A nanobody against a DsbD N-terminal domain

A cysteine in a beta strand marked this site, with leucine, proline and phenylalanine side chains and a glycine-containing loop nearby. The target was a Bacteroidota protein containing a thiol:disulfide interchange protein DsbD N-terminal domain, and the binder was a 126-residue nanobody. All structures were computed models, and all outcomes were predictions drawn from them, not measurements.

Target sequence: MKKYIITGIFLLAANFLFAQIQNPVSWTTSSKKINDKTYEVHLTANLNSGWHIYSQHTPEGGPVPTSLTFTKNPLVTVEGKAKEVGKLEQHVEPLFGNIDVKQFSNKVDFVQLVKLKAPVKTSVNVAVEFMVCNDKQCLPPKTEKLSVALN

Starting binder: QVQLQESGGGLVMTGGSLRLSCAVSGRTDNVLTYAWFRQAPGKEREFVSGMLSFNGRTYSADSVKDRFTISRDKTKNTVYLQMNSLKPEDTAVYYCAAARIFYFDGDVDASLYDYWGQGTQVTVSS

Predicted starting complex, target first:
Amino acid sequence: MKKYIITGIFLLAANFLFAQIQNPVSWTTSSKKINDKTYEVHLTANLNSGWHIYSQHTPEGGPVPTSLTFTKNPLVTVEGKAKEVGKLEQHVEPLFGNIDVKQFSNKVDFVQLVKLKAPVKTSVNVAVEFMVCNDKQCLPPKTEKLSVALN
Amino acid sequence: QVQLQESGGGLVMTGGSLRLSCAVSGRTDNVLTYAWFRQAPGKEREFVSGMLSFNGRTYSADSVKDRFTISRDKTKNTVYLQMNSLKPEDTAVYYCAAARIFYFDGDVDASLYDYWGQGTQVTVSS
Repeated sequence: MKKYIITGIFLLAANFLFAQIQNPVSWTTSSKKINDKTYEVHLTANLNSGWHIYSQHTPEGGPVPTSLTFTKNPLVTVEGKAKEVGKLEQHVEPLFGNIDVKQFSNKVDFVQLVKLKAPVKTSVNVAVEFMVCNDKQCLPPKTEKLSVALN
Repeated sequence: QVQLQESGGGLVMTGGSLRLSCAVSGRTDNVLTYAWFRQAPGKEREFVSGMLSFNGRTYSADSVKDRFTISRDKTKNTVYLQMNSLKPEDTAVYYCAAARIFYFDGDVDASLYDYWGQGTQVTVSS
């Protein structure tokens, strides 16, 4: 029998490894003028199906909670913590030591009150640190840098 | 990139203790999991112990869970494996590993770890 030395019929499937890179969250922004000095800053997370983001109030020992860091703007006062507008999901998570995890699926709006010190047009810059998971995996925490005009 | 370098291996008597160190350098802000694996001669690499970087929770293979403890010193960027009550079957090359993605049911699967050290030999004599 003549020996066919097949060094391998290589079915090139190497590119399937790059299909695991995911970006399952997108951010949108808006502002809402409440009065001449007061605005709502809306930072909205939109999540792919099956993915969730963690509340700012997620307990210690769990996944990284969402946090907002506003760049100092001398024309603007940032008041208190952002409100979370969305369907809050709570459950005890055995993989995180039975803590009460607080999360949102699909969409959540982080609504921050800000006040102008003068009646001028300006913007706010905010860094949002967050972590997202689905039922199989968690991605590393990310920081999204957002700019929101106060019109 | 993350770089891992193990140290602290050696020869130890049955019942003895040994502490392995894994120096971690590079961009570690994206690492979610640190783990120790081991490979005995003629065997496949197997999971020993692991930890989640973001909350410090640890988990260990049943064969070592009462004897081995993983820990991390964030200040020194070093991951440790404390090995107590050593047995001859613990003889292996021990590897430090790190992963960017945490998989809820894949933590013992070596193929899911992105970064590996070169290994340190542990030999347990009778």

Numbering ran sequentially along each chain, with no antibody scheme. At the start, the binder's CDR3 lay along the target strand from Lys136 to Leu139, CDR2 faced the loops around Gly61 and Phe96, and CDR1 sat by Pro140. Each mutant carried swaps in the binder and was compared with the reference, the best design up to then.

Arginine 100 to lysine and phenylalanine 104 to glutamate were assessed together, and the mutant was predicted to fall far below the reference. In CDR3, Arg100 had only grazed target Pro140, whereas Phe104 had lain against target Leu95, Phe96 and Asp135 through Cys138, with a backbone hydrogen bond to Lys136. The mutant could not be placed reliably. A carboxylate may have suited that partly greasy surface poorly, though neither swap was isolated.

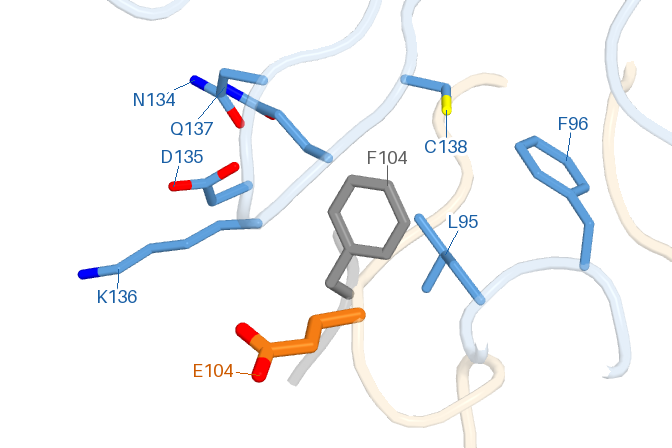
Phenylalanine 104 to glutamate near target Leu95, Phe96 and Asn134 through Cys138, with the old side chain gray, the new one orange and target residues blue. In every panel, a dashed line is a polar contact in that particular model; a bond that most other predictions lack is treated as absent in the text.

With asparagine 30 to serine and tyrosine 103 to phenylalanine, the expected result was a loss of binding. The shorter serine in CDR1 nearly let go of target Pro140, while Phe103 kept the tyrosine's contact with target Gln137. Either the lost reach or the missing hydroxyl could have mattered.

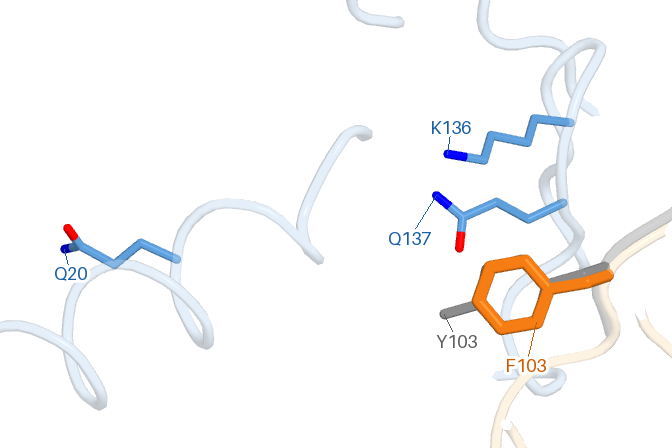
Tyrosine 103 to phenylalanine beside target Gln20, Lys136 and Gln137.

According to the model, asparagine 55 to histidine with tyrosine 103 to glutamine likely weakened binding greatly. Asn55 in CDR2 had hydrogen-bonded to the backbone of target Gly61, and Tyr103 had covered target Gln137. No dependable pose emerged, so I could only suspect the combined disturbance of both loops.

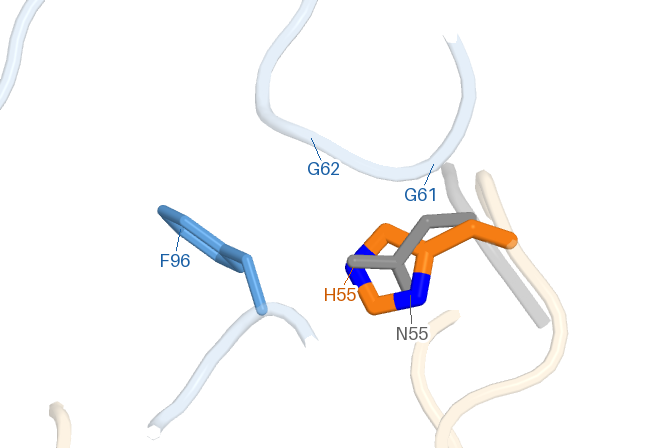
Asparagine 55 to histidine, laid onto the earlier design's pose, near target Gly61, Gly62 and Phe96.

In the mutant with asparagine 30 to aspartate and arginine 100 to glycine, predicted recognition of the target was poorer. Asp30 kept little of the asparagine's contact with target Pro140, and Gly100 skimmed that proline as arginine had. Glycine may also have loosened CDR3, which contacts alone would not reveal.

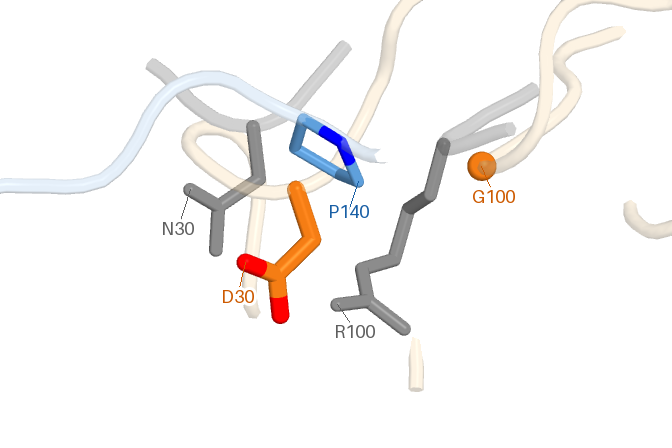
Asparagine 30 to aspartate and arginine 100 to glycine near target Pro140.

Phenylalanine 54 to tyrosine with arginine 57 to phenylalanine, both in CDR2, was computed to underperform the reference badly. Tyr54 gained target Val64 and a hydrogen bond to the Gly62 backbone, but left Phe96. Phe57 lay against target Leu95 and Phe96, without arginine's bond to the Leu95 backbone. Binder Phe102 also lost its packing against target Cys138. The new contacts apparently did not repay those given up.

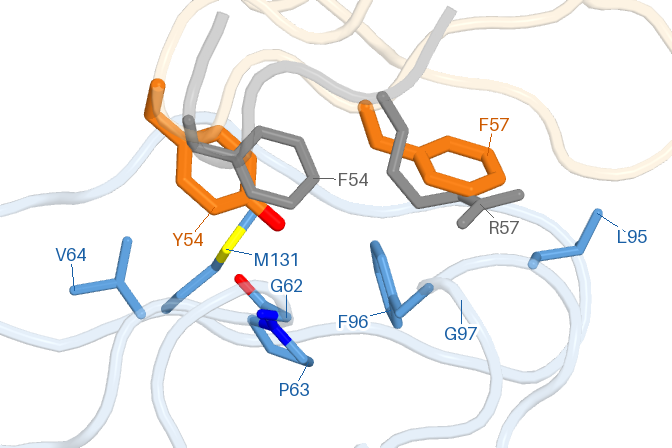
Phenylalanine 54 to tyrosine and arginine 57 to phenylalanine among target Gly62, Pro63, Val64, Leu95, Phe96 and Met131.

Giving the binder phenylalanine 54 to threonine and arginine 100 to valine was expected to cost a great deal of binding. Phe54 had spanned target Gly62, Pro63, Phe96 and Met131, a largely nonpolar hollow that threonine seemed too small to fill. The model found no trustworthy pose, and the loss of the peripheral Arg100 could also have contributed.

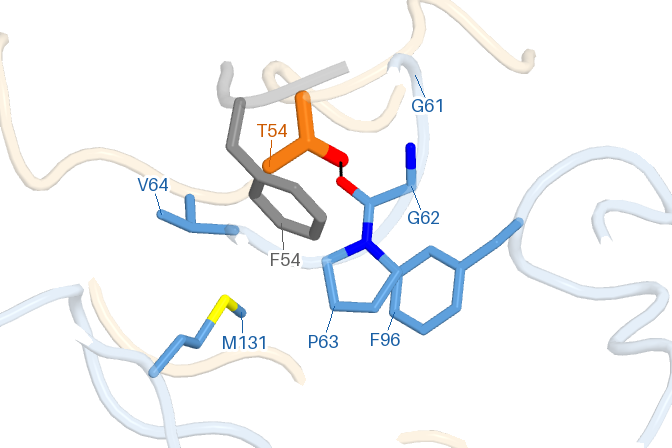
Phenylalanine 54 to threonine among target Gly61 through Val64, Phe96 and Met131.

By the model's account, valine 31 to threonine with aspartate 107 to serine likely diminished binding. Neither original residue had touched the target steadily; Thr31 now brushed target Pro140 and Pro141, and Ser107 stayed clear. The losses lay next door, where binder Asn30 left target Pro140 and binder Leu32 left target Met131 and Cys138, suggesting that CDR1 had been unsettled.

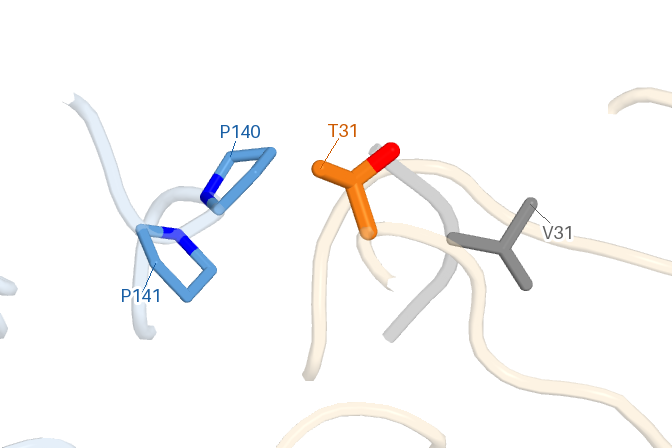
Valine 31 to threonine beside target Pro140 and Pro141.

In the mutant with leucine 32 to isoleucine and isoleucine 101 to valine, predicted recognition was better, and it became the reference. Ile32 in CDR1 kept target Cys138, Leu139 and Pro140 but released Met131, while Val101 in CDR3 kept Gln137 and released Leu139. The pose shifted: binder Phe54 reached target Val64 and Pro141, and binder Asn55 added a bond to the target Gly62 backbone, though binder Asn30 and Phe104 slipped off Pro140 and Phe96, respectively. The compact, branched pair perhaps let CDR2 seat better.

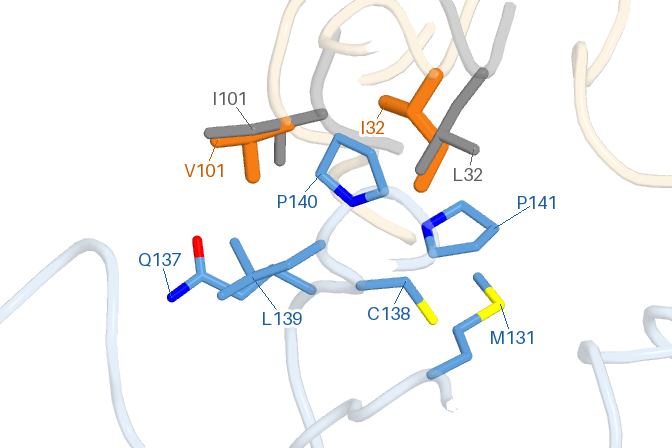
Leucine 32 to isoleucine and isoleucine 101 to valine along target Met131 and Gln137 through Pro141.

Isoleucine 32 to valine with valine 101 to tyrosine was predicted to underperform this new reference. Val32 held only target Pro140, losing Cys138 and Leu139, and Tyr101 traded target Gln137 for Leu139. Despite gains elsewhere, including binder Phe102 and Phe104 against target Phe96, valine may have been too short to cover the strand, or tyrosine too bulky beside it.

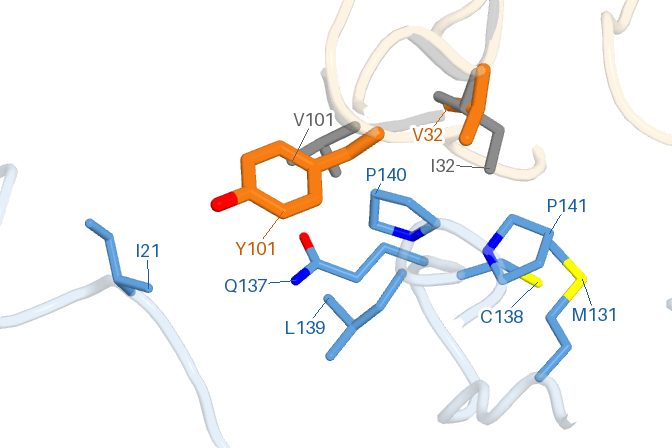
Isoleucine 32 to valine and valine 101 to tyrosine near target Ile21, Met131 and Gln137 through Pro141.

Introducing arginine 57 to leucine and phenylalanine 102 to leucine was expected to leave binding about the same, so the reference stayed. Leu57 kept target Phe96 but could not reproduce arginine's bond to the Leu95 backbone. Leu102 preserved both the packing and the backbone hydrogen bond with target Cys138, and added Leu95, while binder Leu52 settled against target Phe96. Nonpolar gains may have offset the missing bond.

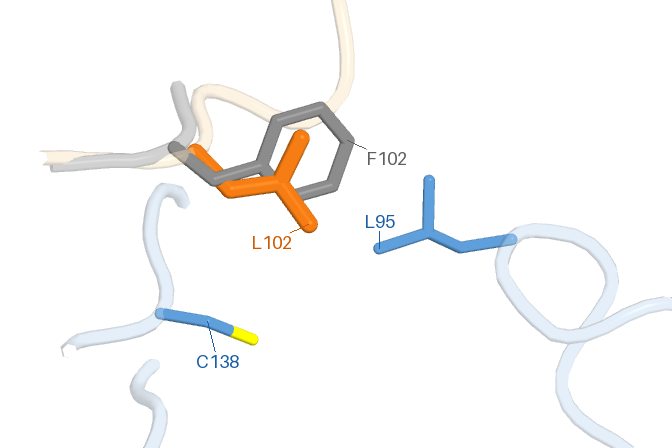
Phenylalanine 102 to leucine beside target Leu95 and Cys138.

The model indicated that arginine 57 to glutamine with phenylalanine 104 to glutamine likely reduced binding. Gln57 retained the bond to the target Leu95 backbone but lost Phe96. Gln104 touched only Leu95, giving up Asp135 through Cys138 and the backbone bond to Lys136, and binder Phe102 no longer pressed against target Cys138. CDR3 seemed to have loosened from the strand.

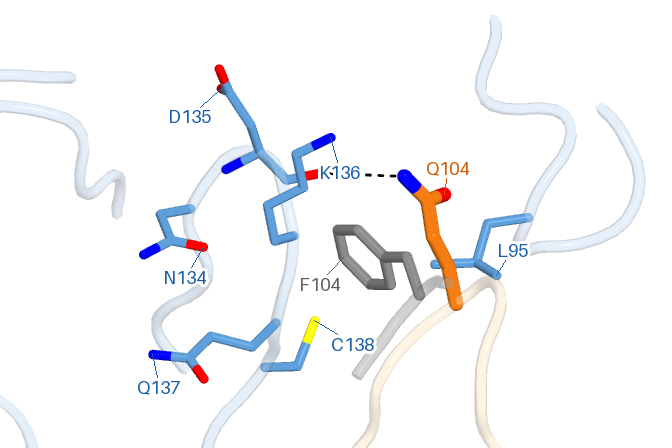
Phenylalanine 104 to glutamine near target Leu95 and Asn134 through Cys138.

With arginine 57 to lysine and tyrosine 103 to arginine, computed recognition was poorer. Lys57 lost the bond to target Leu95 and scarcely reached Phe96, while Arg103 only grazed target Lys136 and Gln137. Positive charge alone evidently did not reproduce Arg57's contacts, and a flexible cation near Lys136 was probably a poor substitute for a ring.

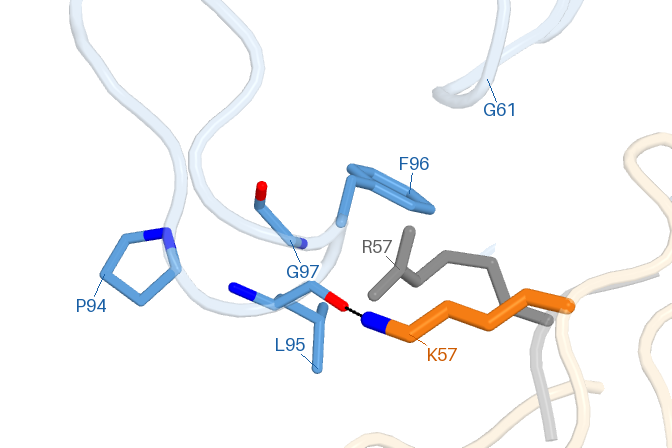
Arginine 57 to lysine near target Gly61 and Pro94 through Gly97.

Phenylalanine 102 to leucine with phenylalanine 104 to glutamine was predicted to perform like the reference and was not retained. Leu102 again held target Cys138 and added Leu95. This time Gln104, although it left target Leu95, Gln137 and Cys138, kept Asp135, Lys136 and the Lys136 backbone bond, and hydrogen-bonded to target Glu93. The ring at 104 thus looked dispensable in a setting where the backbone pairing survived.

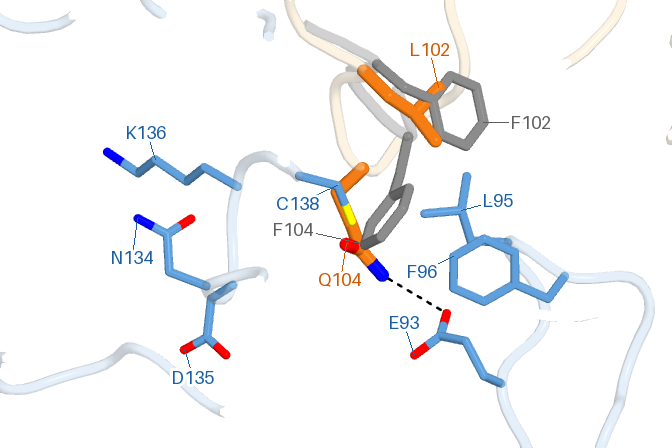
Phenylalanine 104 to glutamine and phenylalanine 102 to leucine, with the old binder laid onto the new pose, near target Glu93, Leu95, Phe96, Asp135, Lys136 and Cys138.

Taking on leucine 52 to methionine and asparagine 55 to leucine was expected to weaken binding. In CDR2, Met52 pressed against target Phe96, which leucine had only brushed, and Leu55 touched target Gly61, Gly62 and Phe96 but forfeited the hydrogen bonds to both glycines. Binder Arg57 lost Phe96 as well. Exposed glycine backbone probably needed a polar partner more than extra hydrocarbon.

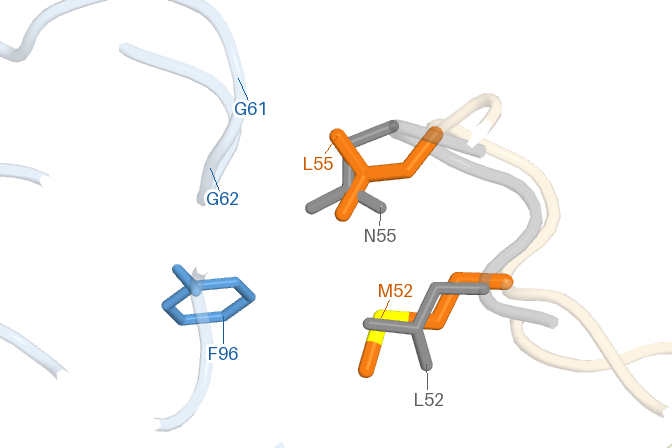
Asparagine 55 to leucine and leucine 52 to methionine near target Gly61, Gly62 and Phe96.

From the model, aspartate 107 to histidine with valine 108 to threonine likely enhanced binding, and this mutant became the reference. Neither CDR3 position held a steady target contact before or after, and binder Phe54 and Phe102 actually lost packing against target Gly62 and Cys138, respectively. The contacts did not explain the gain; an effect on loop shape or charge was only a guess.

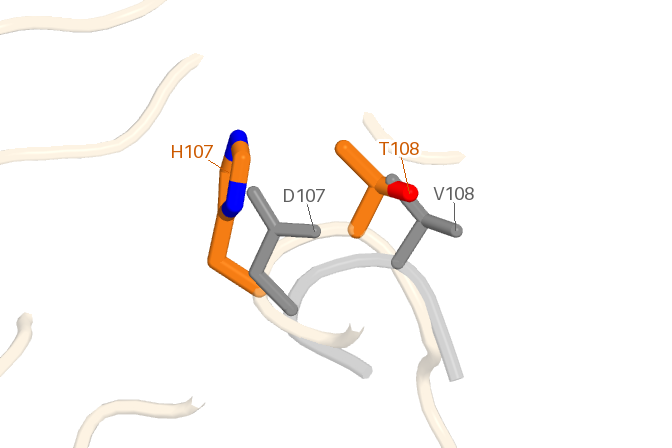
Aspartate 107 to histidine and valine 108 to threonine, with no target residue close enough to be drawn.

In the mutant with leucine 52 to tyrosine and phenylalanine 102 to alanine, predicted recognition was far poorer. Leu52 had by now been resting against target Phe96, and Tyr52 met Leu95 instead. Ala102 kept the backbone bond to target Cys138, so that bond alone was not enough. The ring may have fitted badly at 52, or alanine may have left too little bulk to support CDR3.

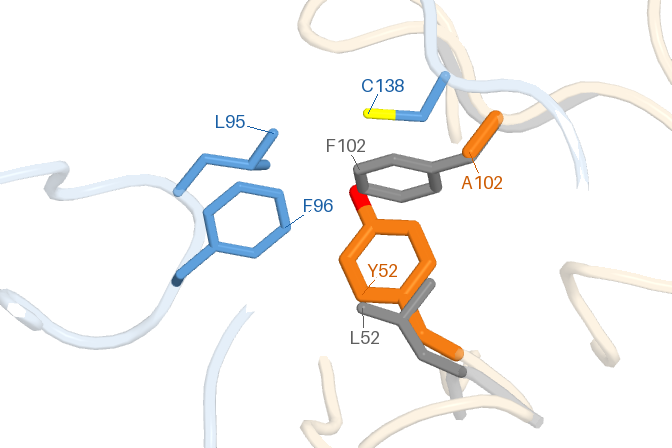
Phenylalanine 102 to alanine and leucine 52 to tyrosine near target Leu95, Phe96 and Cys138.

Asparagine 30 to aspartate with isoleucine 32 to tryptophan was computed to fall far short of the reference. Asp30 moved closer against target Pro140. Trp32 kept isoleucine's contacts, added target Phe96 and Met131, and hydrogen-bonded to the backbone of Cys138 and Leu139, while binder Tyr59 lost its bond to the target Leu95 backbone. The richer contacts did not account for the drop. Indole may have crowded the site, though Asp30 had also appeared in an earlier losing mutant.

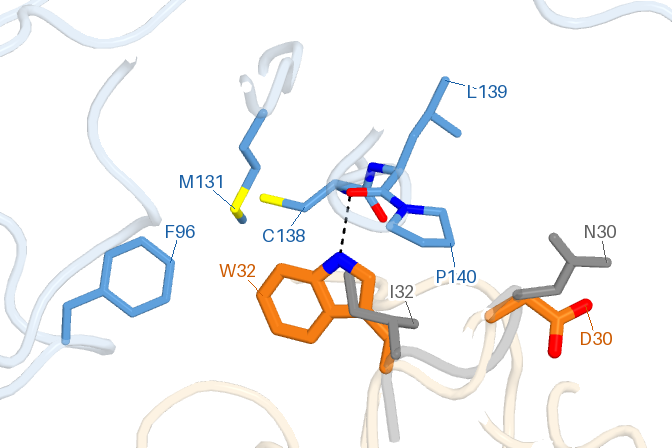
Isoleucine 32 to tryptophan and asparagine 30 to aspartate near target Phe96, Met131 and Cys138 through Pro140.

The best design overall carried leucine 32 to isoleucine, isoleucine 101 to valine, aspartate 107 to histidine and valine 108 to threonine. Its interface was modelled confidently, and it was predicted to bind far better than the start.

Final binder: QVQLQESGGGLVMTGGSLRLSCAVSGRTDNVITYAWFRQAPGKEREFVSGMLSFNGRTYSADSVKDRFTISRDKTKNTVYLQMNSLKPEDTAVYYCAAARVFYFDGHTDASLYDYWGQGTQVTVSS

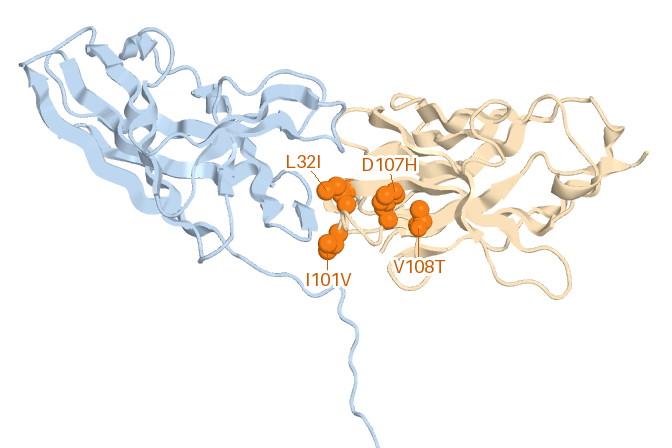
The whole final complex, with the target pale blue, the binder pale orange and the side chains that differ from the start as orange spheres.

Although paired swaps left individual credit uncertain, the predictions favored a CDR3 whose backbone at 102 and 104 paired with target Cys138 and Lys136. That went with phenylalanine or leucine at 102, phenylalanine at 104 (glutamine passed only alongside Leu102), and Val101 and Tyr103 against target Gln137. They favored a medium aliphatic residue, isoleucine, at 32 over target Cys138 to Pro140. In CDR2 they favored Phe54 in the nonpolar hollow, Leu52 and Arg57 against target Phe96, and polar partners for exposed target backbone: Asn55 for Gly61 and Gly62, Arg57 for Gly61 and Phe96, and Tyr59 for Leu95. His107 and Thr108 were favored together, away from the interface.

The choices to avoid, by the same predictions, were large rings at 32, 52 or 101, small side chains at 54 or 102, glutamate at 104, and replacements for Asn30, Asn55, Arg100 or Tyr103, each of which appeared only in losing mutants. Extra contacts alone did not ensure better predicted binding.